# An antibody Fv against an Actinomycetes tail terminator

Target, the tail terminator: MSGYERDLLAGLAQELDDATVATYRPDTPLEDAETAITFGTMPDRPDRCVTLTTYPISDEPREAKSLVGVQVRCRAESYLDAVDLNGQIFDALHGLTGRQYGTCHLVQLQRRSSIPMGTDGDQRWEYSANFYADINPPTTALRPE

Starting Fv: VH: EVQLQQSGAELVKAGASVKLSCPASGLTLTAYAMHWVKQRPEQGLEWIGRIAVGNGETKFDPKFQGKATITADTSSNTAYLQLSSLTSEDTAVYYCARKYFGTLLYWGQGTTLTVSS VL: DIQMTQSSSSFSVSLGDRVTITCKATEDISDYLAWYQQKPGSAPRLLISGASTLQTGVPSRFSGSGSGKDYTLSITSLQTEDVATYYCQQNYKEPYTFGGGTKLEIK

The predicted pose of the binder on its target:
Amino acid sequence: MSGYERDLLAGLAQELDDATVATYRPDTPLEDAETAITFGTMPDRPDRCVTLTTYPISDEPREAKSLVGVQVRCRAESYLDAVDLNGQIFDALHGLTGRQYGTCHLVQLQRRSSIPMGTDGDQRWEYSANFYADINPPTTALRPE
Amino acid sequence: EVQLQQSGAELVKAGASVKLSCPASGLTLTAYAMHWVKQRPEQGLEWIGRIAVGNGETKFDPKFQGKATITADTSSNTAYLQLSSLTSEDTAVYYCARKYFGTLLYWGQGTTLTVSS
Amino acid sequence: DIQMTQSSSSFSVSLGDRVTITCKATEDISDYLAWYQQKPGSAPRLLISGASTLQTGVPSRFSGSGSGKDYTLSITSLQTEDVATYYCQQNYKEPYTFGGGTKLEIK
């Protein structure tokens, strides 16, 4: 069973990798100079990381049509590096349309907010961006179209 | 639809430099990386390098360090490959390509470079 | 750097044959392997990504298999339009590298 939110996350991670904003290689540790992509949990290493998390916004009750929030957190060694990384994420993701990610059809992706999160205990800066994904998940008996 | 329309064939003297172009349509280069691949006559494919257009970072196969320079012009939506100090070993077809889901899916038609003595 | 080796540079084949092309990496590439077809005068065409995923529009007589360091492209019931050179490529880490190519020739 493949969940459509899993497919959405993997698809967006691959978009970031294709644009060389970050590296999506979930099965192998990355080098210290690389920028990791992870889901849910931001790892301690490498210092540069992009972490994606989904959350529901709305689900149409009779159509296979949903609005899914995607939080894209990024961390870098300094404030300006984090600003730059957050900007590269925006350039790669904002405005995506017409993508098929496994069972998830992405109609449109747009950034709705971006917030500086400050430093962690190691003086690394974090930004958080929230994107809204208009998607068509797989149909079900109760959402047949 | 993504299209990569490479510049036409080049005949260049040994020792000179050349700049090959790869105009893109159907995509904005700032949201993509552009890759370059070399193929000498009757030989295989060699990955030269790529540019991450959003931040200007490049990476090259070590064999092309010092030989190749990759740049992009976002206003014209065009990526470039510059080759310096040309020799007969640089005679080849040069492809630009865009990665999609980890693989090079979209390819230009290739530019033939001939280096004369 | 990861080197990719295709054991045969050419095969003489007949129409209708089953053809198998092998590709070996110098380290585990975790199925980050693509197969390309190239005909004279044309750019390479992606056939298979992720070791086994057939690209849209590629005939079902093509298939990919393997894992770790060892990968295989298979063509069943060879057709005249399948006469080409075939390359494997790892996209596990940069620099990306290609195999040396395997040319299919009709007997």
């Amino acid at each position: 069973m493949s969940g459509y939110e899993r497919d959405l996350l993997a698809g967006l991670a691959q978009e970031l990798d294709d644009a060389t904003v970050a590296t999506y290689r979930p099965d192998t540790p990355l080098e210290d100079a690389e920028t990791a992509i992870t889901f849910g949990t931001m790892p301690d290493r490498p210092d540069r990381c992009v972490t994606l998390t989904t959350y529901p916004i709305s689900d149409e009750p009779r159509e296979a049509k949903s609005l899914v929030g995607v939080q894209v957190r990024c961390r870098a060694e300094s404030y300006l590096d984090a600003v730059d990384l957050n900007g590269q994420i925006f350039d790669a993701l904002h405005g995506l349309t017409g993508r098929q990610y496994g069972t998830c059809h992405l109609v449109q992706l747009q950034r709705r907010s971006s917030i500086p999160m400050g430093t962690d205990g190691d003086q690394r800066w974090e930004y958080s961006a929230n994107f809204y994904a208009d998607i068509n998940p797989p149909t079900t008996a109760l959402r047949p179209e | 639809e993504v299209q990569l329309q490479q510049s036409g064939a080049e005949l260049v003297k040994a020792g000179a430099s050349v700049k090959l172009s790869c105009p893109a349509s159907g995509l904005t280069l700032t949201a993509y990386a552009m890759h370059w691949v070399k193929q000498r006559p009757e030989q295989g494919l060699e990955w030269i390098g790529r540019i991450a257009v959003g931040n200007g970072e490049t990476k090259f196969d070590p064999k092309f360090q010092g030989k190749a320079t990759i740049t992009a012009d976002t206003s014209s939506n065009t990526a470039y490959l510059q080759l310096s100090s040309l020799t007969s070993e640089d005679t080849a077809v040069y492809y630009c390509a865009r990665k999609y889901f980890g693989t090079l899916l979209y390819w230009g038609q290739g530019t033939t470079l001939t280096v004369s003595s | 750097d990861i080197q990719m080796t295709q054991s045969s540079s050419s095969f003489s084949v007949s129409l209708g044959d089953r053809v198998t092309i092998t590709c070996k990496a110098t380290e585990d590439i975790s199925d980050y392997l693509a197969w390309y077809q190239q005909k004279p005068g044309s750019a390479p065409r992606l056939l298979i990504s992720g070791a086994s995923t057939l690209q849209t529009g590629v005939p079902s007589r093509f298939s990919g298999s393997g894992s770790g360091k060892d990968y295989t492209l298979s063509i069943t019931s060879l057709q005249t339009e399948d006469v080409a050179t075939y390359y494997c490529q790892q996209n596990y880490k940069e620099p990306y590298t290609f195999g040396g190519g395997t040319k299919l020739e009709i007997k």

The site on the target combined helical residues, including D17 to A19 and Q88, with loops around T20 and R25 and a strand carrying R99 and Q100. At the start, heavy K99 formed a salt bridge with target D17, the backbones of heavy F101 and G102 hydrogen-bonded to target D18, and heavy N55 to target Q88.

The structures were modeled, so every effect on binding is a prediction, not a measurement. Each variant was compared with the parent, the best design up to that point. Numbering runs sequentially along each chain.

## CDR-H1, CDR-H2 and the light-chain edge

Changing G to E at heavy position 54 gave a much poorer predicted binder. The glycine had made no steady contact, and the variant could not be placed confidently on the target. A bulky, charged side chain may have been hard to accommodate in this turn of CDR-H2.

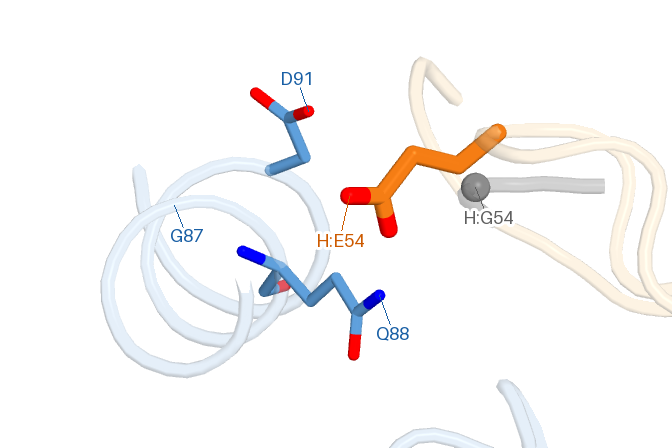
Heavy G to E at position 54 near target G87, Q88 and D91, with the old side chain gray, the new one orange and target residues blue. Dashes in these pictures mark polar contacts in a single prediction; the text follows the consensus of the predictions, so the two can differ.

With A to S at heavy position 33, the Fv was a poorer predicted binder. The alanine had rested against target A19, whereas the serine variant had no reliable pose. A hydroxyl plausibly suited that small nonpolar contact less well.

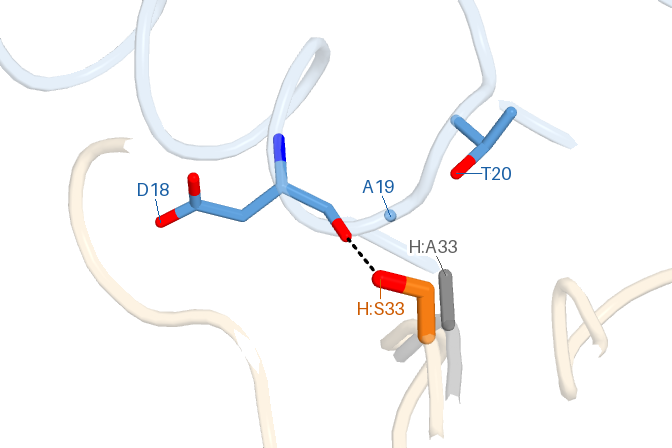
Heavy A to S at position 33, with target D18, A19 and T20.

The next variant paired Y to D at heavy position 32 with Y to A at light position 92, and was a far poorer predicted binder. The heavy tyrosine had only grazed target A19. The light one had lain against target R25 and T28, hydrogen-bonding to both, and alanine lacks its ring and hydroxyl. However, no dependable pose emerged, and the two effects could not be separated.

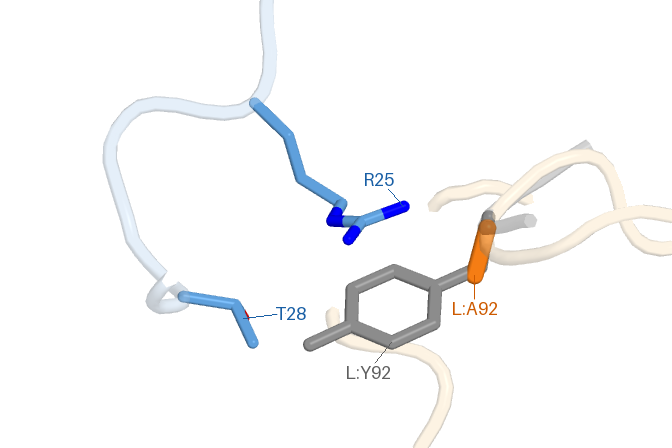
Light Y to A at position 92 near target R25 and T28, with the variant laid onto the parent's pose.

A to G at heavy position 52 produced a better predicted binder, which became the parent. The alanine had pressed on target T20, while glycine only brushed A19 and T20. Heavy N55 gained a hydrogen bond to the backbone of target T20, and heavy A31 met target D91. Removing a methyl group apparently let the neighboring residues settle closer.

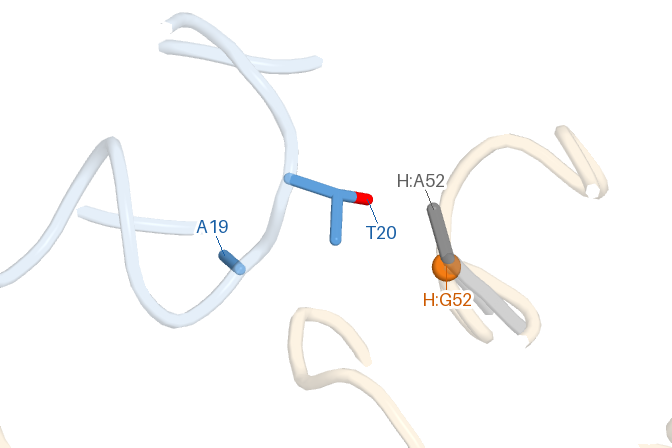
Heavy A to G at position 52, with target A19 and T20.

## CDR-H3 and the contacts around target D91

Two heavy changes, F to R at position 101 and L to D at position 105, together made a better predicted binder, and both were carried forward. The phenylalanine had packed against target Q14 and Y101. Arginine kept the backbone hydrogen bond to target D18 and added a bond to the backbone of target Q100. Neither residue at heavy 105 touched the target steadily. Heavy A31 lost contact with target D91 and A92, as did heavy R50 with target T20. This variant alone could not apportion the credit.

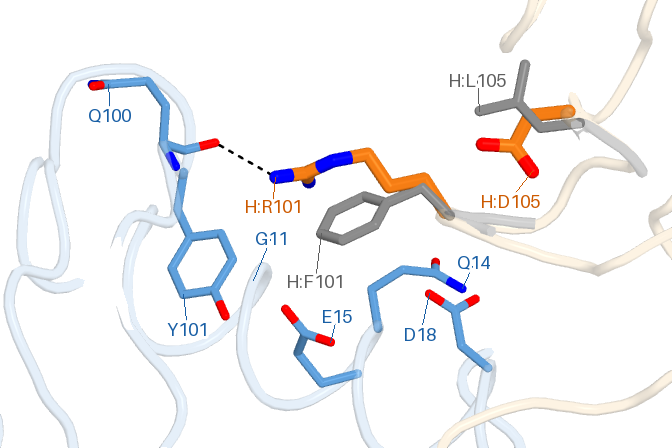
Heavy F to R at position 101 and L to D at position 105, with target G11, Q14, E15, D18, Q100 and Y101.

A better predicted binder came from A to L at heavy position 31. Alanine had barely reached target D18 and A19, but leucine packed against target A92. Its longer nonpolar side chain probably bridged a gap to that helix. This variant became the parent.

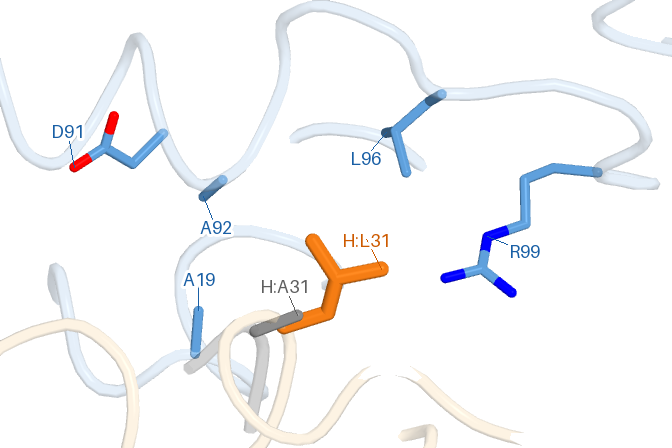
Heavy A to L at position 31, with target A19, D91, A92, L96 and R99.

Combining G to E at heavy position 54 with Y to A at heavy position 100 left a much poorer predicted binder. The glutamate lay against target D91, bringing like charges together. The tyrosine had packed on target R99, whereas alanine only skimmed target D18. Also lost were the contact of heavy L31 with target A92 and the hydrogen bonds from heavy Y32 to target R99 and heavy R101 to target Q100. Either change could have contributed.

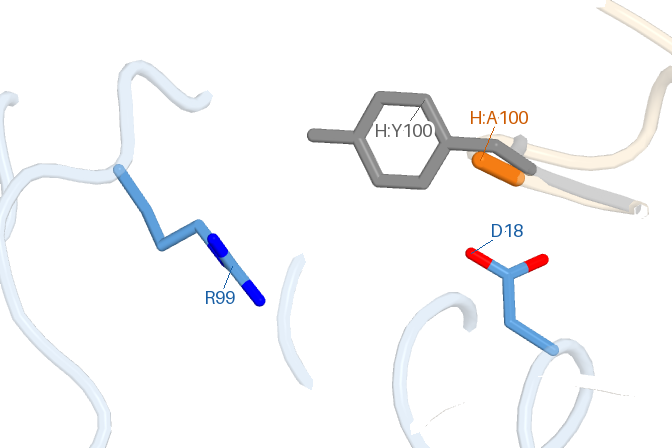
Heavy Y to A at position 100, with target D18 and R99.

The reversal of D to L at heavy position 105 yielded a far poorer predicted binder. Neither side chain made steady contact with the target, although heavy N55 lost its hydrogen bond to target Q88. The aspartate therefore mattered in this parent, perhaps by shaping CDR-H3, but direct contacts did not explain the effect.

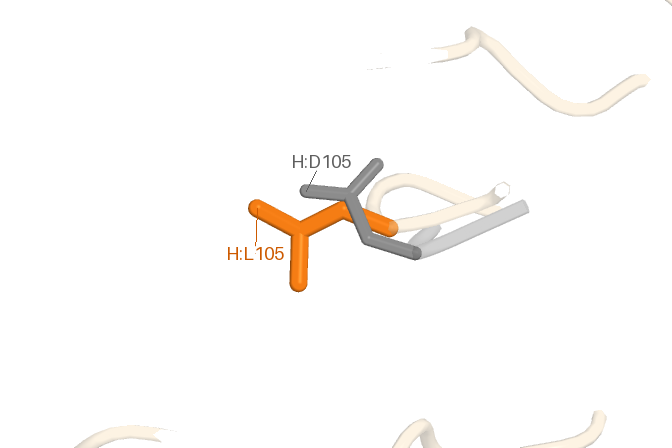
Heavy D to L at position 105, with no target residue close enough to be drawn.

Made alone in the same parent, G to E at heavy position 54 gave a poorer predicted binder. Glutamate again sat against target D91, where glycine had made no steady contact. Heavy L31 left target A92, and heavy N55 lost its bond to target Q88. Charge repulsion was a likely cause. The drop was smaller than in the paired variant, suggesting that removing heavy Y100 had carried its own cost.

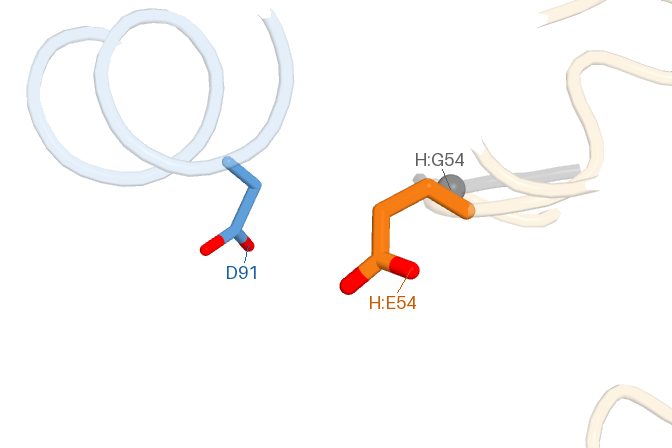
Heavy G to E at position 54, with target D91.

## The heavy loops along target D18 to T20

The variant with R to Y at heavy position 101 was a poorer predicted binder. Tyrosine packed on target Q14 and kept the backbone bond to target D18, but lacked arginine's bond to target Q100. The hydrogen bonds from heavy Y32 to target R99 and heavy G102 to target D18 also disappeared. Aromatic packing seemed not to repay these losses.

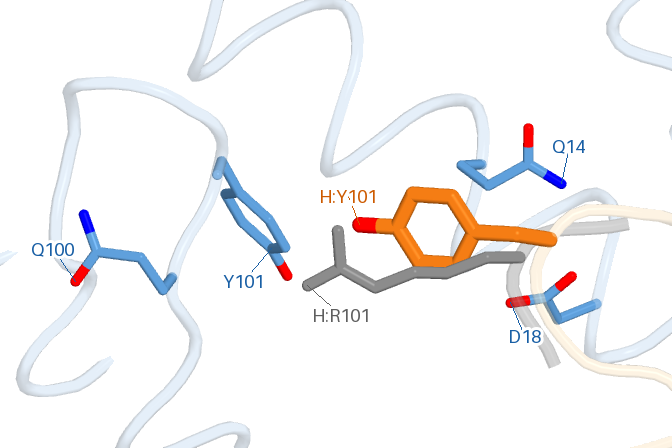
Heavy R to Y at position 101, with target Q14, D18, Q100 and Y101.

Changing G to A at heavy position 52 resulted in a much poorer predicted binder. Glycine had lightly touched target A19 and T20, and with the methyl restored the pose became uncertain. This agreed with the earlier, opposite change and suggested that there was little room here.

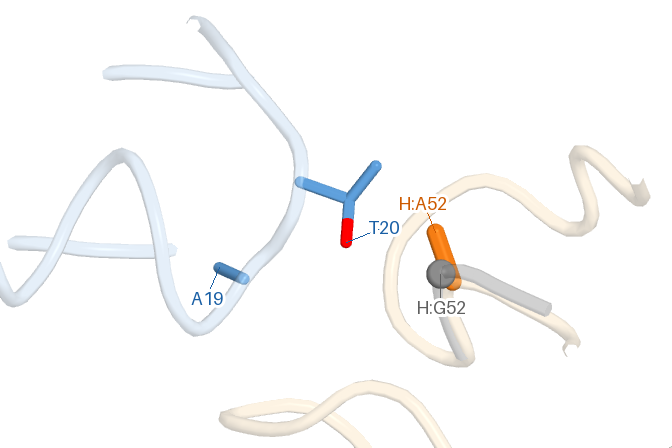
Heavy G to A at position 52, with target A19 and T20.

After N to L at heavy position 55, the Fv was a far poorer predicted binder. Asparagine had hydrogen-bonded to the backbone of target T20 and to target Q88, against which it also packed. The variant had no trustworthy pose. Leucine is similar in size but has no amide, so the lost polar bonds probably mattered.

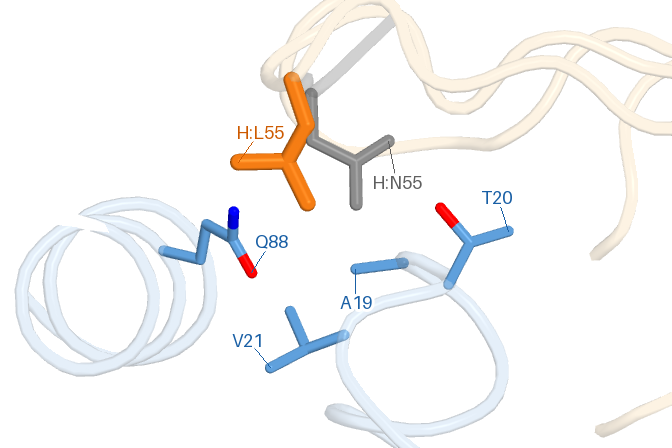
Heavy N to L at position 55, with target A19, T20, V21 and Q88.

R to K at heavy position 101 left predicted binding essentially unchanged, and the parent was retained. Lysine preserved both the backbone bond to target D18 and the bond to the backbone of target Q100. A long, positively charged hydrogen-bond donor appeared sufficient.

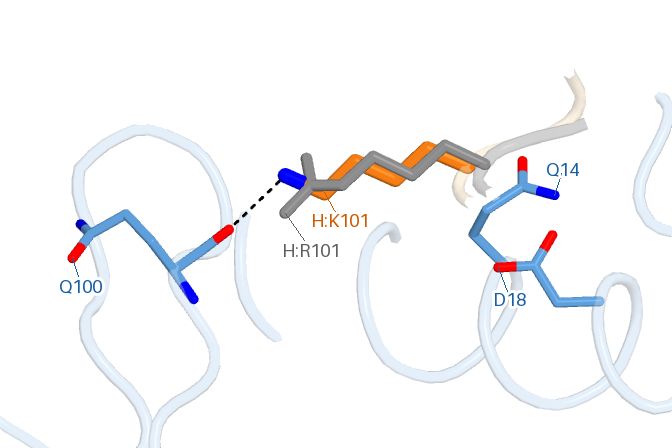
Heavy R to K at position 101, with target Q14, D18 and Q100.

Together, L to I at heavy position 31 and G to W at heavy position 102 made a much poorer predicted binder, which could not be positioned with confidence. Leucine had packed against target A92, and the glycine backbone had bonded to target D18. Tryptophan may have crowded that close approach, or isoleucine's earlier branching may have altered the packing. Neither change was tested alone.

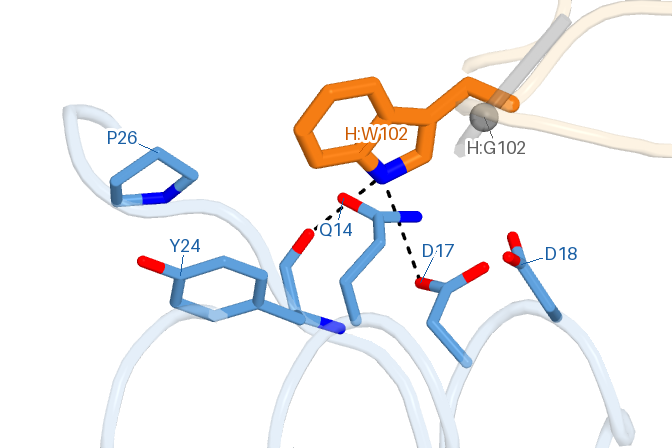
Heavy G to W at position 102, with target Q14, D17, D18, Y24 and P26.

## What the site favors

The best design overall carried heavy L31, G52, R101 and D105. It was a far better predicted binder than the starting Fv, although its modeled interface was only moderately confident.

Its sequence: VH: EVQLQQSGAELVKAGASVKLSCPASGLTLTLYAMHWVKQRPEQGLEWIGRIGVGNGETKFDPKFQGKATITADTSSNTAYLQLSSLTSEDTAVYYCARKYRGTLDYWGQGTTLTVSS VL: DIQMTQSSSSFSVSLGDRVTITCKATEDISDYLAWYQQKPGSAPRLLISGASTLQTGVPSRFSGSGSGKDYTLSITSLQTEDVATYYCQQNYKEPYTFGGGTKLEIK

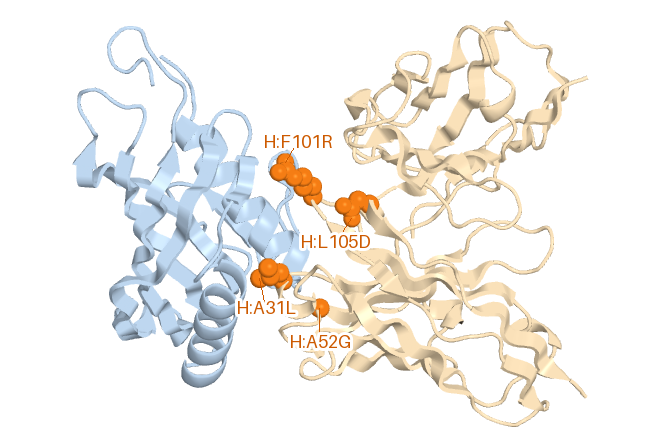
The final complex, with the target pale blue, the binder pale orange and side chains that differ from the start as orange spheres.

The predictions favored a close, largely polar fit around target D17 to T20. Heavy A33, R101 and G102 hydrogen-bonded through their backbones to target D18, and heavy K99 paired with target D17. Heavy Y32 and Y100 engaged target R99. Light Y32, Y92 and K93 gathered around target R25, with light Y92 also reaching target T28 and light K93 forming a salt bridge with target E31. Most of these side chains were not varied singly.

On the heavy chain, the models preferred leucine at 31 to reach target A92, alanine at 33, glycine at 52 and 54, and asparagine at 55 to link target T20 and Q88. They favored arginine or lysine at 101 to reach the backbone of target Q100, and aspartate at 105 despite its lack of steady contact. They argued against a negative charge beside target D91, added bulk at heavy 52, serine at heavy 33, leucine at heavy 55 or 105, and tyrosine at heavy 101.